The target is a Transducin/WD40 repeat-like superfamily protein from flowering plants (Mesangiospermae), possibly just one domain of it. The site covered its N-terminal stretch and the neighboring strands and loops.

Target sequence: MAMAMEEPRKLRGHKSTATCCIASRDRPGIVLTSGEDGCICWFDLRCKDVQFIIDVGTEPVSSLCFKTGNENILYASCGNEIKSFDVHMLSATSWKPLESYNYNKDEVNQVVCNGRSSFLASADDSGDVKIIDIGQKCLYKTLRAGHTSVSLFRYFAPSRL

Starting 63-residue minibinder: LNGPVRSARLDGGRTVFVMPGDPDDPDGRQVVLVIYGDDDDPDRPLTPAELAEILRLAEAARR

Computed backbone of the complex, before any changes:
Amino acid sequence: MAMAMEEPRKLRGHKSTATCCIASRDRPGIVLTSGEDGCICWFDLRCKDVQFIIDVGTEPVSSLCFKTGNENILYASCGNEIKSFDVHMLSATSWKPLESYNYNKDEVNQVVCNGRSSFLASADDSGDVKIIDIGQKCLYKTLRAGHTSVSLFRYFAPSRL
Amino acid sequence: LNGPVRSARLDGGRTVFVMPGDPDDPDGRQVVLVIYGDDDDPDRPLTPAELAEILRLAEAARR
């Protein structure tokens, strides 16, 4: 009989509540977490200690996702903004986002990249979903309140999740 | 790729994440991460309530 799960791993890095966790497919054993402390923690599960911490800003980082099919690009929500990062540059002592998207009026609680890697969907606390065209760097569409982010993101991001 | 990550806030300010097993791994085991802050005692054991919540999340994630 195989065990259903590994022994829990205790990881330290956030000063406040952790909010989101994603695992890298391209870098086995690499896990990123976000927190209300405005930080992203990069863990290598083969090690005990956090590898490095990215100070994104003063607002909570509530959601993370990799660009679909290209884990060299990371998207993170911080407050009402979404920022993109070059993953190879994250070990620097200061963050330097590639792009910032400022279309949401309230805190962004979820960000998802679509399967074709051409759009971001971003849900905020007003209940709106903003669809951002990554290539054109513009707001593509606003889906009106009446749906929470969870159900719309399931349809928008049909990856093997 | 991994399926959805489930999470819960535990008593005492810890957050648990349950990640589905790697589909490329023949054992396919779930990964459970407990994130604690700088002020938390890393040697404090999980309470029975915390462990029960982790097990509940892990069972839900296997569906």
């Amino acid at each position: 009989m195989a065990m259903a799960m590994e022994e829990p791993r205790k990881l330290r890095g956030h000063k406040s509540t952790a909010t989101c966790c994603i695992a890298s497919r391209d870098r086995p054993g690499i896990v990123l977490t976000s927190g209300e402390d405005g930080c992203i923690c990069w863990f290598d599960l083969r090690c005990k200690d956090v590898q490095f911490i990215i100070d994104v800003g003063t607002e909570p980082v509530s959601s993370l996702c990799f660009k679909t099919g290209n884990e060299n690009i990371l998207y993170a929500s911080c407050g009402n903004e979404i920022k993109s990062f070059d993953v190879h540059m994250l070990s620097a002592t200061s963050w330097k986002p590639l792009e910032s998207y400022n279309y949401n009026k309230d805190e962004v609680n979820q960000v998802v990249c679509n399967g074709r890697s051409s759009f971001l969907a971003s849900a905020d606390d007003s209940g709106d979903v903003k669809i951002i065209d990554i290539g054109q760097k513009c707001l593509y569409k606003t889906l009106r309140a009446g749906h929470t982010s969870v159900s719309l993101f399931r349809y928008f991001a049909p990856s093997r999740l | 790729l991994n399926g959805p990550v489930r999470s819960a806030r535990l008593d005492g300010g810890r957050t648990v994440f349950v990640m589905p097993g790697d589909p490329d791994d023949p054992d396919g085991r779930q990964v459970v991460l407990v994130i604690y802050g700088d002020d938390d005692d890393p040697d404090r054991p999980l309470t029975p309530a915390e462990l029960a919540e982790i097990l509940r999340l892990a069972e839900a994630a296997r569906r």

All structures here were modeled, so read every effect on binding as a prediction, not a measurement. Each design was made from, and compared with, the best one so far, which I call the template. Residues belong to the binder unless marked as the target's.

## Design 1: Val5→Pro

Binding-wise, the Val5→Pro variant was predicted to be impaired. Val5, in a loop, only grazed target Cys21. With proline, the binder could not be placed reliably, so there were no new contacts to explain the result. The starting design remained the template.

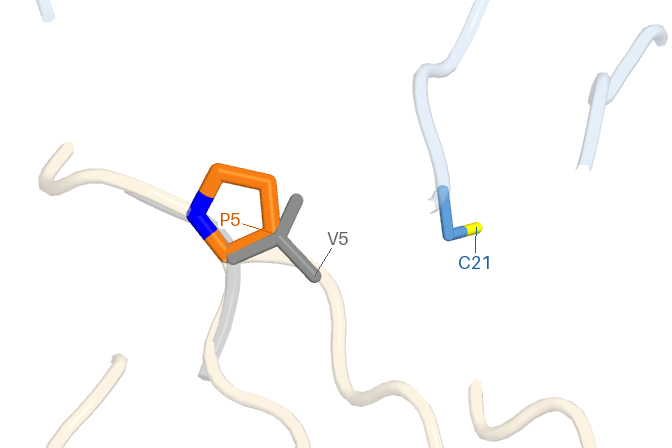
Val5→Pro overlaid on the earlier pose near target Cys21, with the old side chain gray, the new one orange and target residues blue. Only one of the repeated predictions is pictured each time, with dashes for its possible hydrogen bonds; the description keeps to bonds found in a majority of the models.

## Design 2: Gly37→Ser

Gly37→Ser on the target: a large predicted improvement. The loop glycine had just brushed target Arg12 and His14, whereas serine rested against target Ser16. Asp38 gained a backbone hydrogen bond with target His14, and Arg9 a salt bridge with target Glu36. Gln30 lost its backbone bond to target Glu6, and Tyr36 its packing against target Leu11.

Serine is less flexible than glycine and may have steadied the loop in a shape that suited the target. This design became the template.

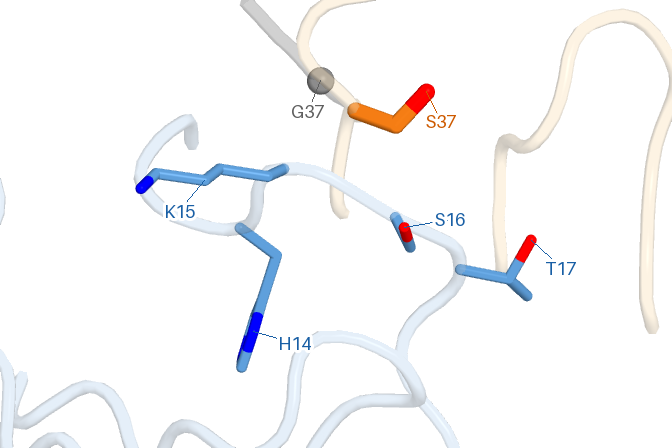
Gly37→Ser beside target His14, Lys15, Ser16 and Thr17.

## Design 3: Met19→Phe

Modeled here was Met19→Phe, and it appeared to enhance binding. This loop position kept its contacts with target Cys21 and Ala23 but gave up target Val31. Arg29 and Gln30 gained packing against target Met5, and Gln30 recovered its backbone bond to target Glu6. A rigid ring plausibly covered the small nonpolar side chains better than flexible methionine. The change was carried forward.

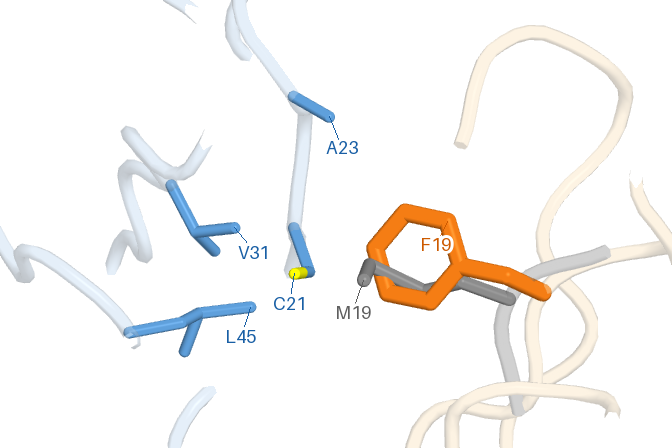
Met19→Phe with target Cys21, Ala23, Val31 and Leu45.

## Design 4: Val31→Tyr

Per the model, Val31→Tyr probably lowered affinity. The loop valine had skimmed target Glu6 and Leu45. Tyrosine made fuller contact with that leucine, but Arg29 came off target Met5, so fitting the ring may have disturbed the surrounding loop. Valine stayed.

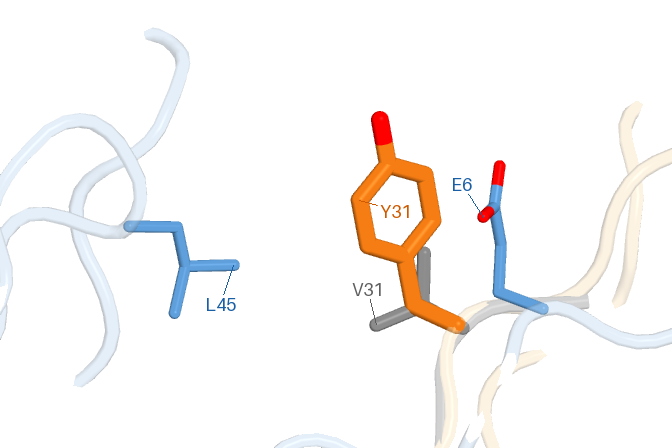
Val31→Tyr near target Glu6 and Leu45.

## Design 5: Asp38→Ala

In predicted binding, the Asp38→Ala variant was essentially unchanged. Either loop residue made the backbone hydrogen bond with target His14 and lay against target Lys15, which suggested that the carboxylate added little. The template kept aspartate.

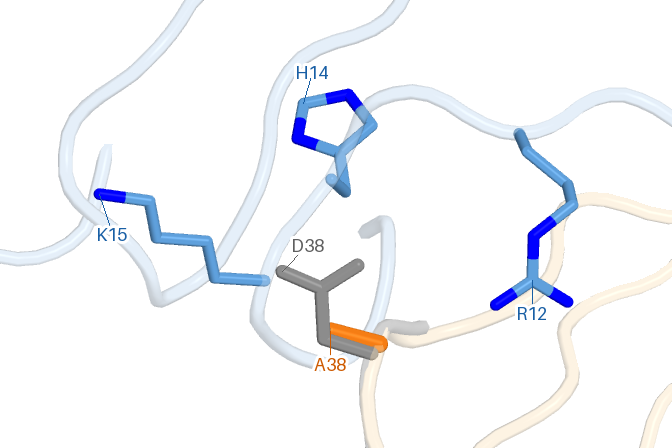
Asp38→Ala alongside target Arg12, His14 and Lys15.

## Design 6: Phe17→Tyr

For Phe17→Tyr, the prediction was a large impairment. On strand 2, phenylalanine had lain across target Ala18, Thr19, Cys20 and Cys21. Tyrosine kept only the two cysteines and hydrogen-bonded to the backbone of target Cys20. The pose shifted, Thr15 lost both its bond and its packing with target Ala18, and Arg29 left target Met5.

A hydroxyl in a packed interface needs a partner, and satisfying this one apparently pulled the binder out of position. The change was dropped.

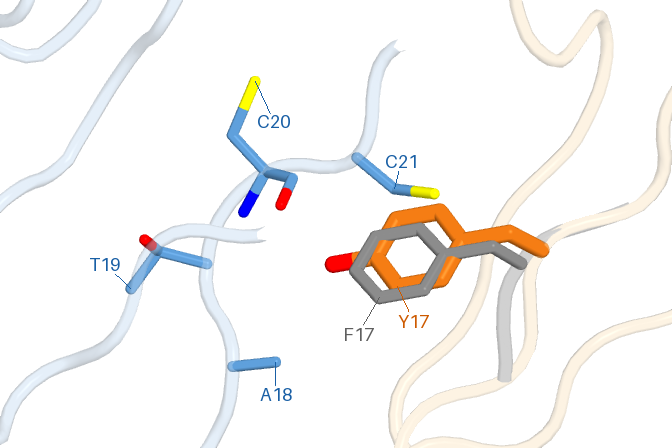
Phe17→Tyr with target Ala18, Thr19, Cys20 and Cys21.

## Design 7: Val32→Phe

When Val32→Phe was modeled, it appeared to impair binding severely. Val32, on strand 3, had nestled against target Met5 and Pro8 while pairing its backbone with target Arg9. The variant gave no trustworthy pose. Likely the ring was too large for the space, and the template kept valine.

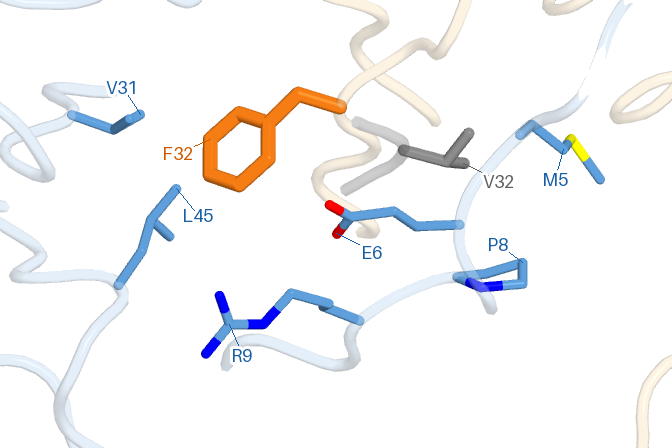
Val32→Phe overlaid on the earlier pose, among target Met5, Glu6, Pro8, Arg9, Val31 and Leu45.

## Design 8: Gln30→Asp

According to the model, Gln30→Asp probably reduced affinity. Both loop residues made backbone bonds with target Ala4 and Glu6 and touched target Met5, so their own contacts did not explain the drop. Neighboring Arg29 did lose target Met5, perhaps because the shorter, charged side chain altered the loop. Glutamine stayed.

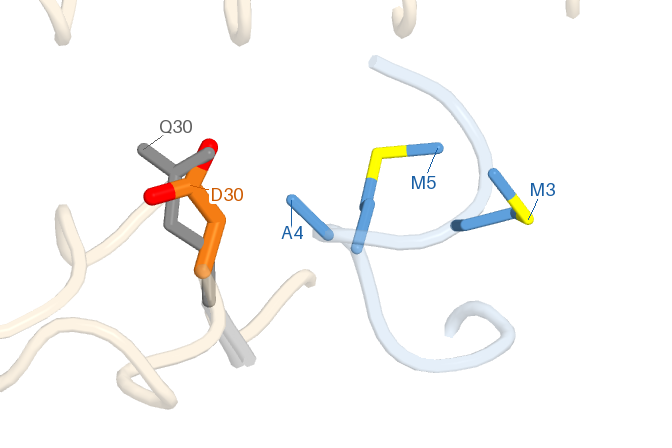
Gln30→Asp beside target Met3, Ala4 and Met5.

## Design 9: Gln30→Tyr

Binding-wise, the Gln30→Tyr variant was computed to be heavily impaired. Tyrosine kept the backbone bond to target Glu6 but lost target Ala4 and Met5. Phe17 also slipped off target Ala18, although Glu59 picked up target Met3. Glutamine seemed to fit along the target's N-terminus better than either a short acid or a bulky ring, and it was retained.

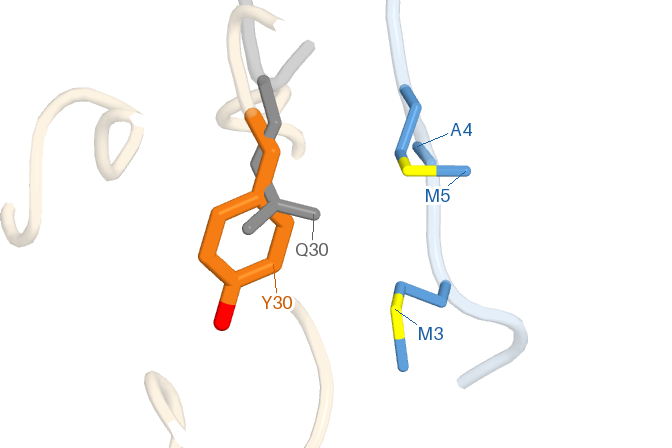
Gln30→Tyr beside target Met3, Ala4 and Met5.

## Design 10: Val5→Pro/Leu55→Arg

Val5→Pro/Leu55→Arg on the target: a probable improvement in modeled binding. Pro5 settled against target Cys21, which valine had only grazed. On the helix, Leu55 had touched target Met5, while the longer arginine lay against target Met3.

Proline may have stiffened its loop while arginine extended the interface, but neither could be credited alone. Proline by itself had fared worse on the starting design, and arginine was never tried separately. Both entered the template.

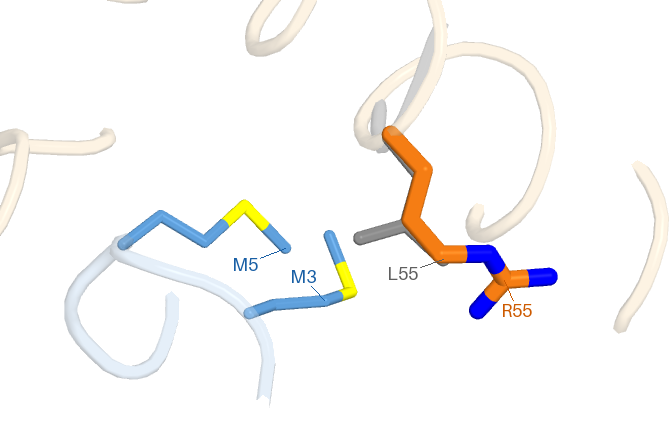
Leu55→Arg with target Met3 and Met5.

## Design 11: Leu46→Asp

The change modeled in this case was Leu46→Asp, and it appeared to weaken binding. This loop position traded nonpolar contact with target Pro8 for a salt bridge with target Lys10, and Arg14 ended up near that same positive lysine. The ion pair probably could not repay the lost packing and added repulsion. Leucine stayed.

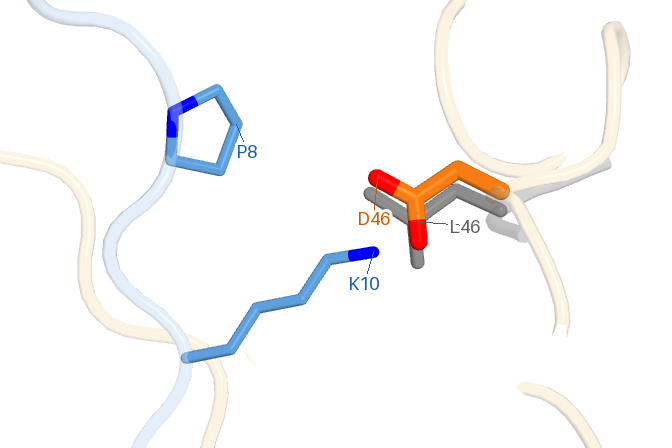
Leu46→Asp near target Pro8 and Lys10.

## Design 12: Ile54→Trp

Per the model, Ile54→Trp probably lowered affinity sharply. Isoleucine had met target Met5 from the helix. Tryptophan reached target Pro8 as well, but Leu46 lost its hold on that proline. The big indole seemingly crowded out a useful neighbor, and it was not kept.

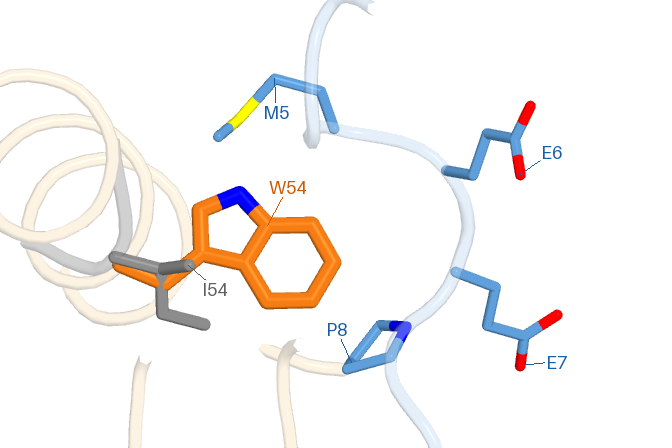
Ile54→Trp with target Met5, Glu6, Glu7 and Pro8.

## Design 13: Tyr36→Lys

Predicted binding of the Tyr36→Lys variant was greatly impaired. On strand 3, tyrosine had lain against target Lys10 and Arg12 and paired its backbone with target Leu11. The variant docked differently, with Lys36 backbone-bonded to target Ala4. An aromatic ring suits the long, positive side chains here, whereas lysine may have been repelled. Tyrosine stayed.

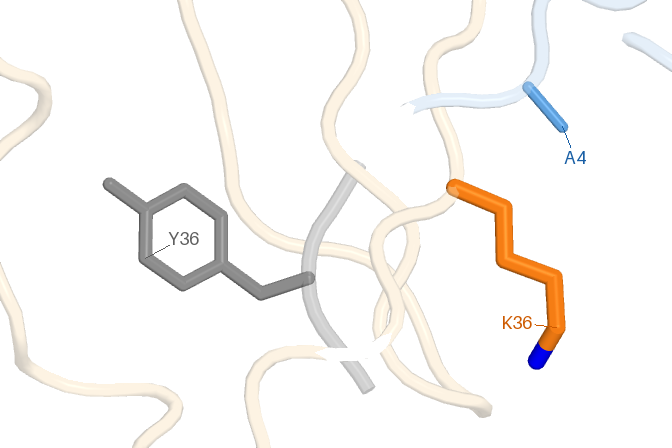
Tyr36→Lys near target Ala4, with the old binder overlaid on the new pose.

## Design 14: Arg9→Gln

Arg9→Gln on the target: a probable wash, as modeled. On strand 1, glutamine kept the contact with target Thr17 but lost the salt bridge to target Glu36, and Tyr36 came off target Arg12. That salt bridge was apparently worth little, as is common where water competes for the charges. The template kept arginine.

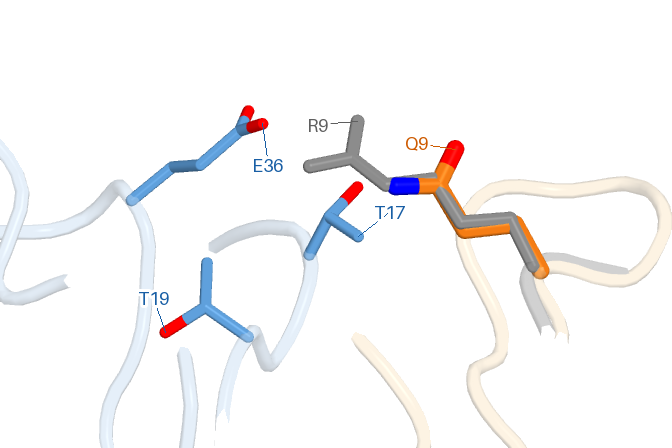
Arg9→Gln with target Thr17, Thr19 and Glu36.

## Design 15: Tyr36→Glu

Once modeled, Tyr36→Glu appeared to impair binding badly. Despite its complementary charge, glutamate did not hold tyrosine's place by target Lys10, Leu11 and Arg12. The binder adopted another pose, with this residue backbone-bonded to target Ala4. Since opposite charges fared alike, loss of the ring was a likelier cause than repulsion. The change was dropped.

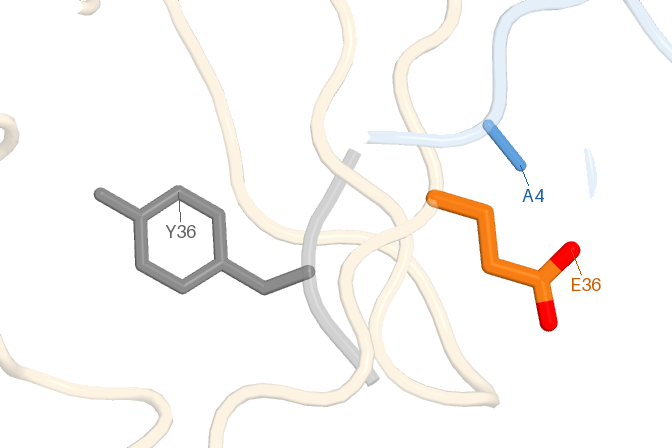
Tyr36→Glu near target Ala4, with the old binder overlaid on the new pose.

## Design 16: Thr15→Val

The model indicated that Thr15→Val probably cut affinity steeply. Thr15, on strand 2, had touched target Ala18 and hydrogen-bonded to its backbone. Valine made no lasting contact, and the binder sat differently. The two are nearly the same shape, which pointed to the missing hydroxyl. Threonine stayed.

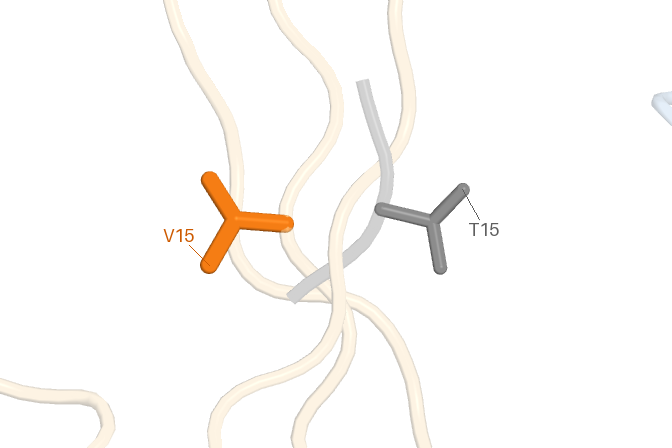
Thr15→Val, with the old binder overlaid on the new pose and no target residue close enough to draw.

## Design 17: Glu53→Arg

Binding-wise, the Glu53→Arg variant was expected to be impaired. The helix glutamate had no stable contact with the target. Arginine reached target Met5, but in a different pose. The contacts did not explain the loss, though reversing the charge may have disturbed the binder's own interactions. The template was unchanged.

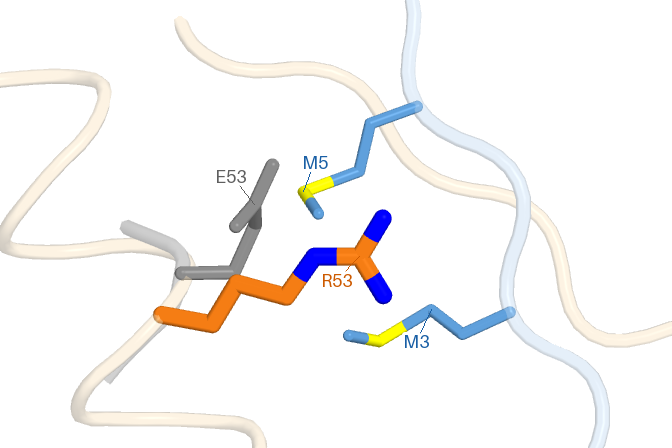
Glu53→Arg near target Met3 and Met5, with the old binder overlaid on the new pose.

## The best design and what the predictions favored

Design 10 was best overall, carrying Val5→Pro/Met19→Phe/Gly37→Ser/Leu55→Arg. It was predicted to bind far better than the start, with a confidently modeled interface.

Final sequence: LNGPPRSARLDGGRTVFVFPGDPDDPDGRQVVLVIYSDDDDPDRPLTPAELAEIRRLAEAARR

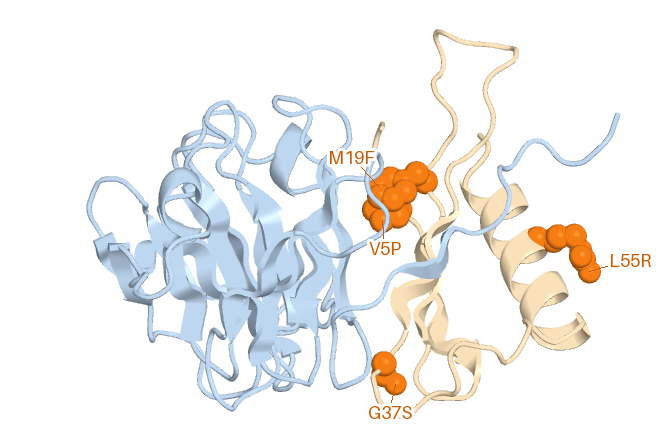
The final complex, with the target pale blue, the binder pale orange and side chains that differ from the start as orange spheres.

The predictions favored a binder whose strand 3 paired its backbone with target Arg9 and Leu11, with compact Val32, nonpolar Leu33 and Ile35 (neither was varied), and aromatic Tyr36. Beside it, they favored the Thr15 hydroxyl on target Ala18 and phenylalanines at 17 and 19 over the target stretch from Ala18 to Ala23. Serine was strongly preferred to glycine at 37. Around the target's N-terminal stretch, Gln30, Val31, Leu46 and Ile54 beat their replacements, and Pro5 with Arg55 helped as a pair. Positions 9 and 38 tolerated losing their charge.

The changes to avoid were bulky rings at 30, 31, 32 and 54, aspartate at 30 or 46, either charge at 36, arginine at 53, and adding a hydroxyl at 17 or removing it at 15. In these models, close nonpolar fit and intact hydrogen bonds to the target's backbone generally counted for more than an extra salt bridge.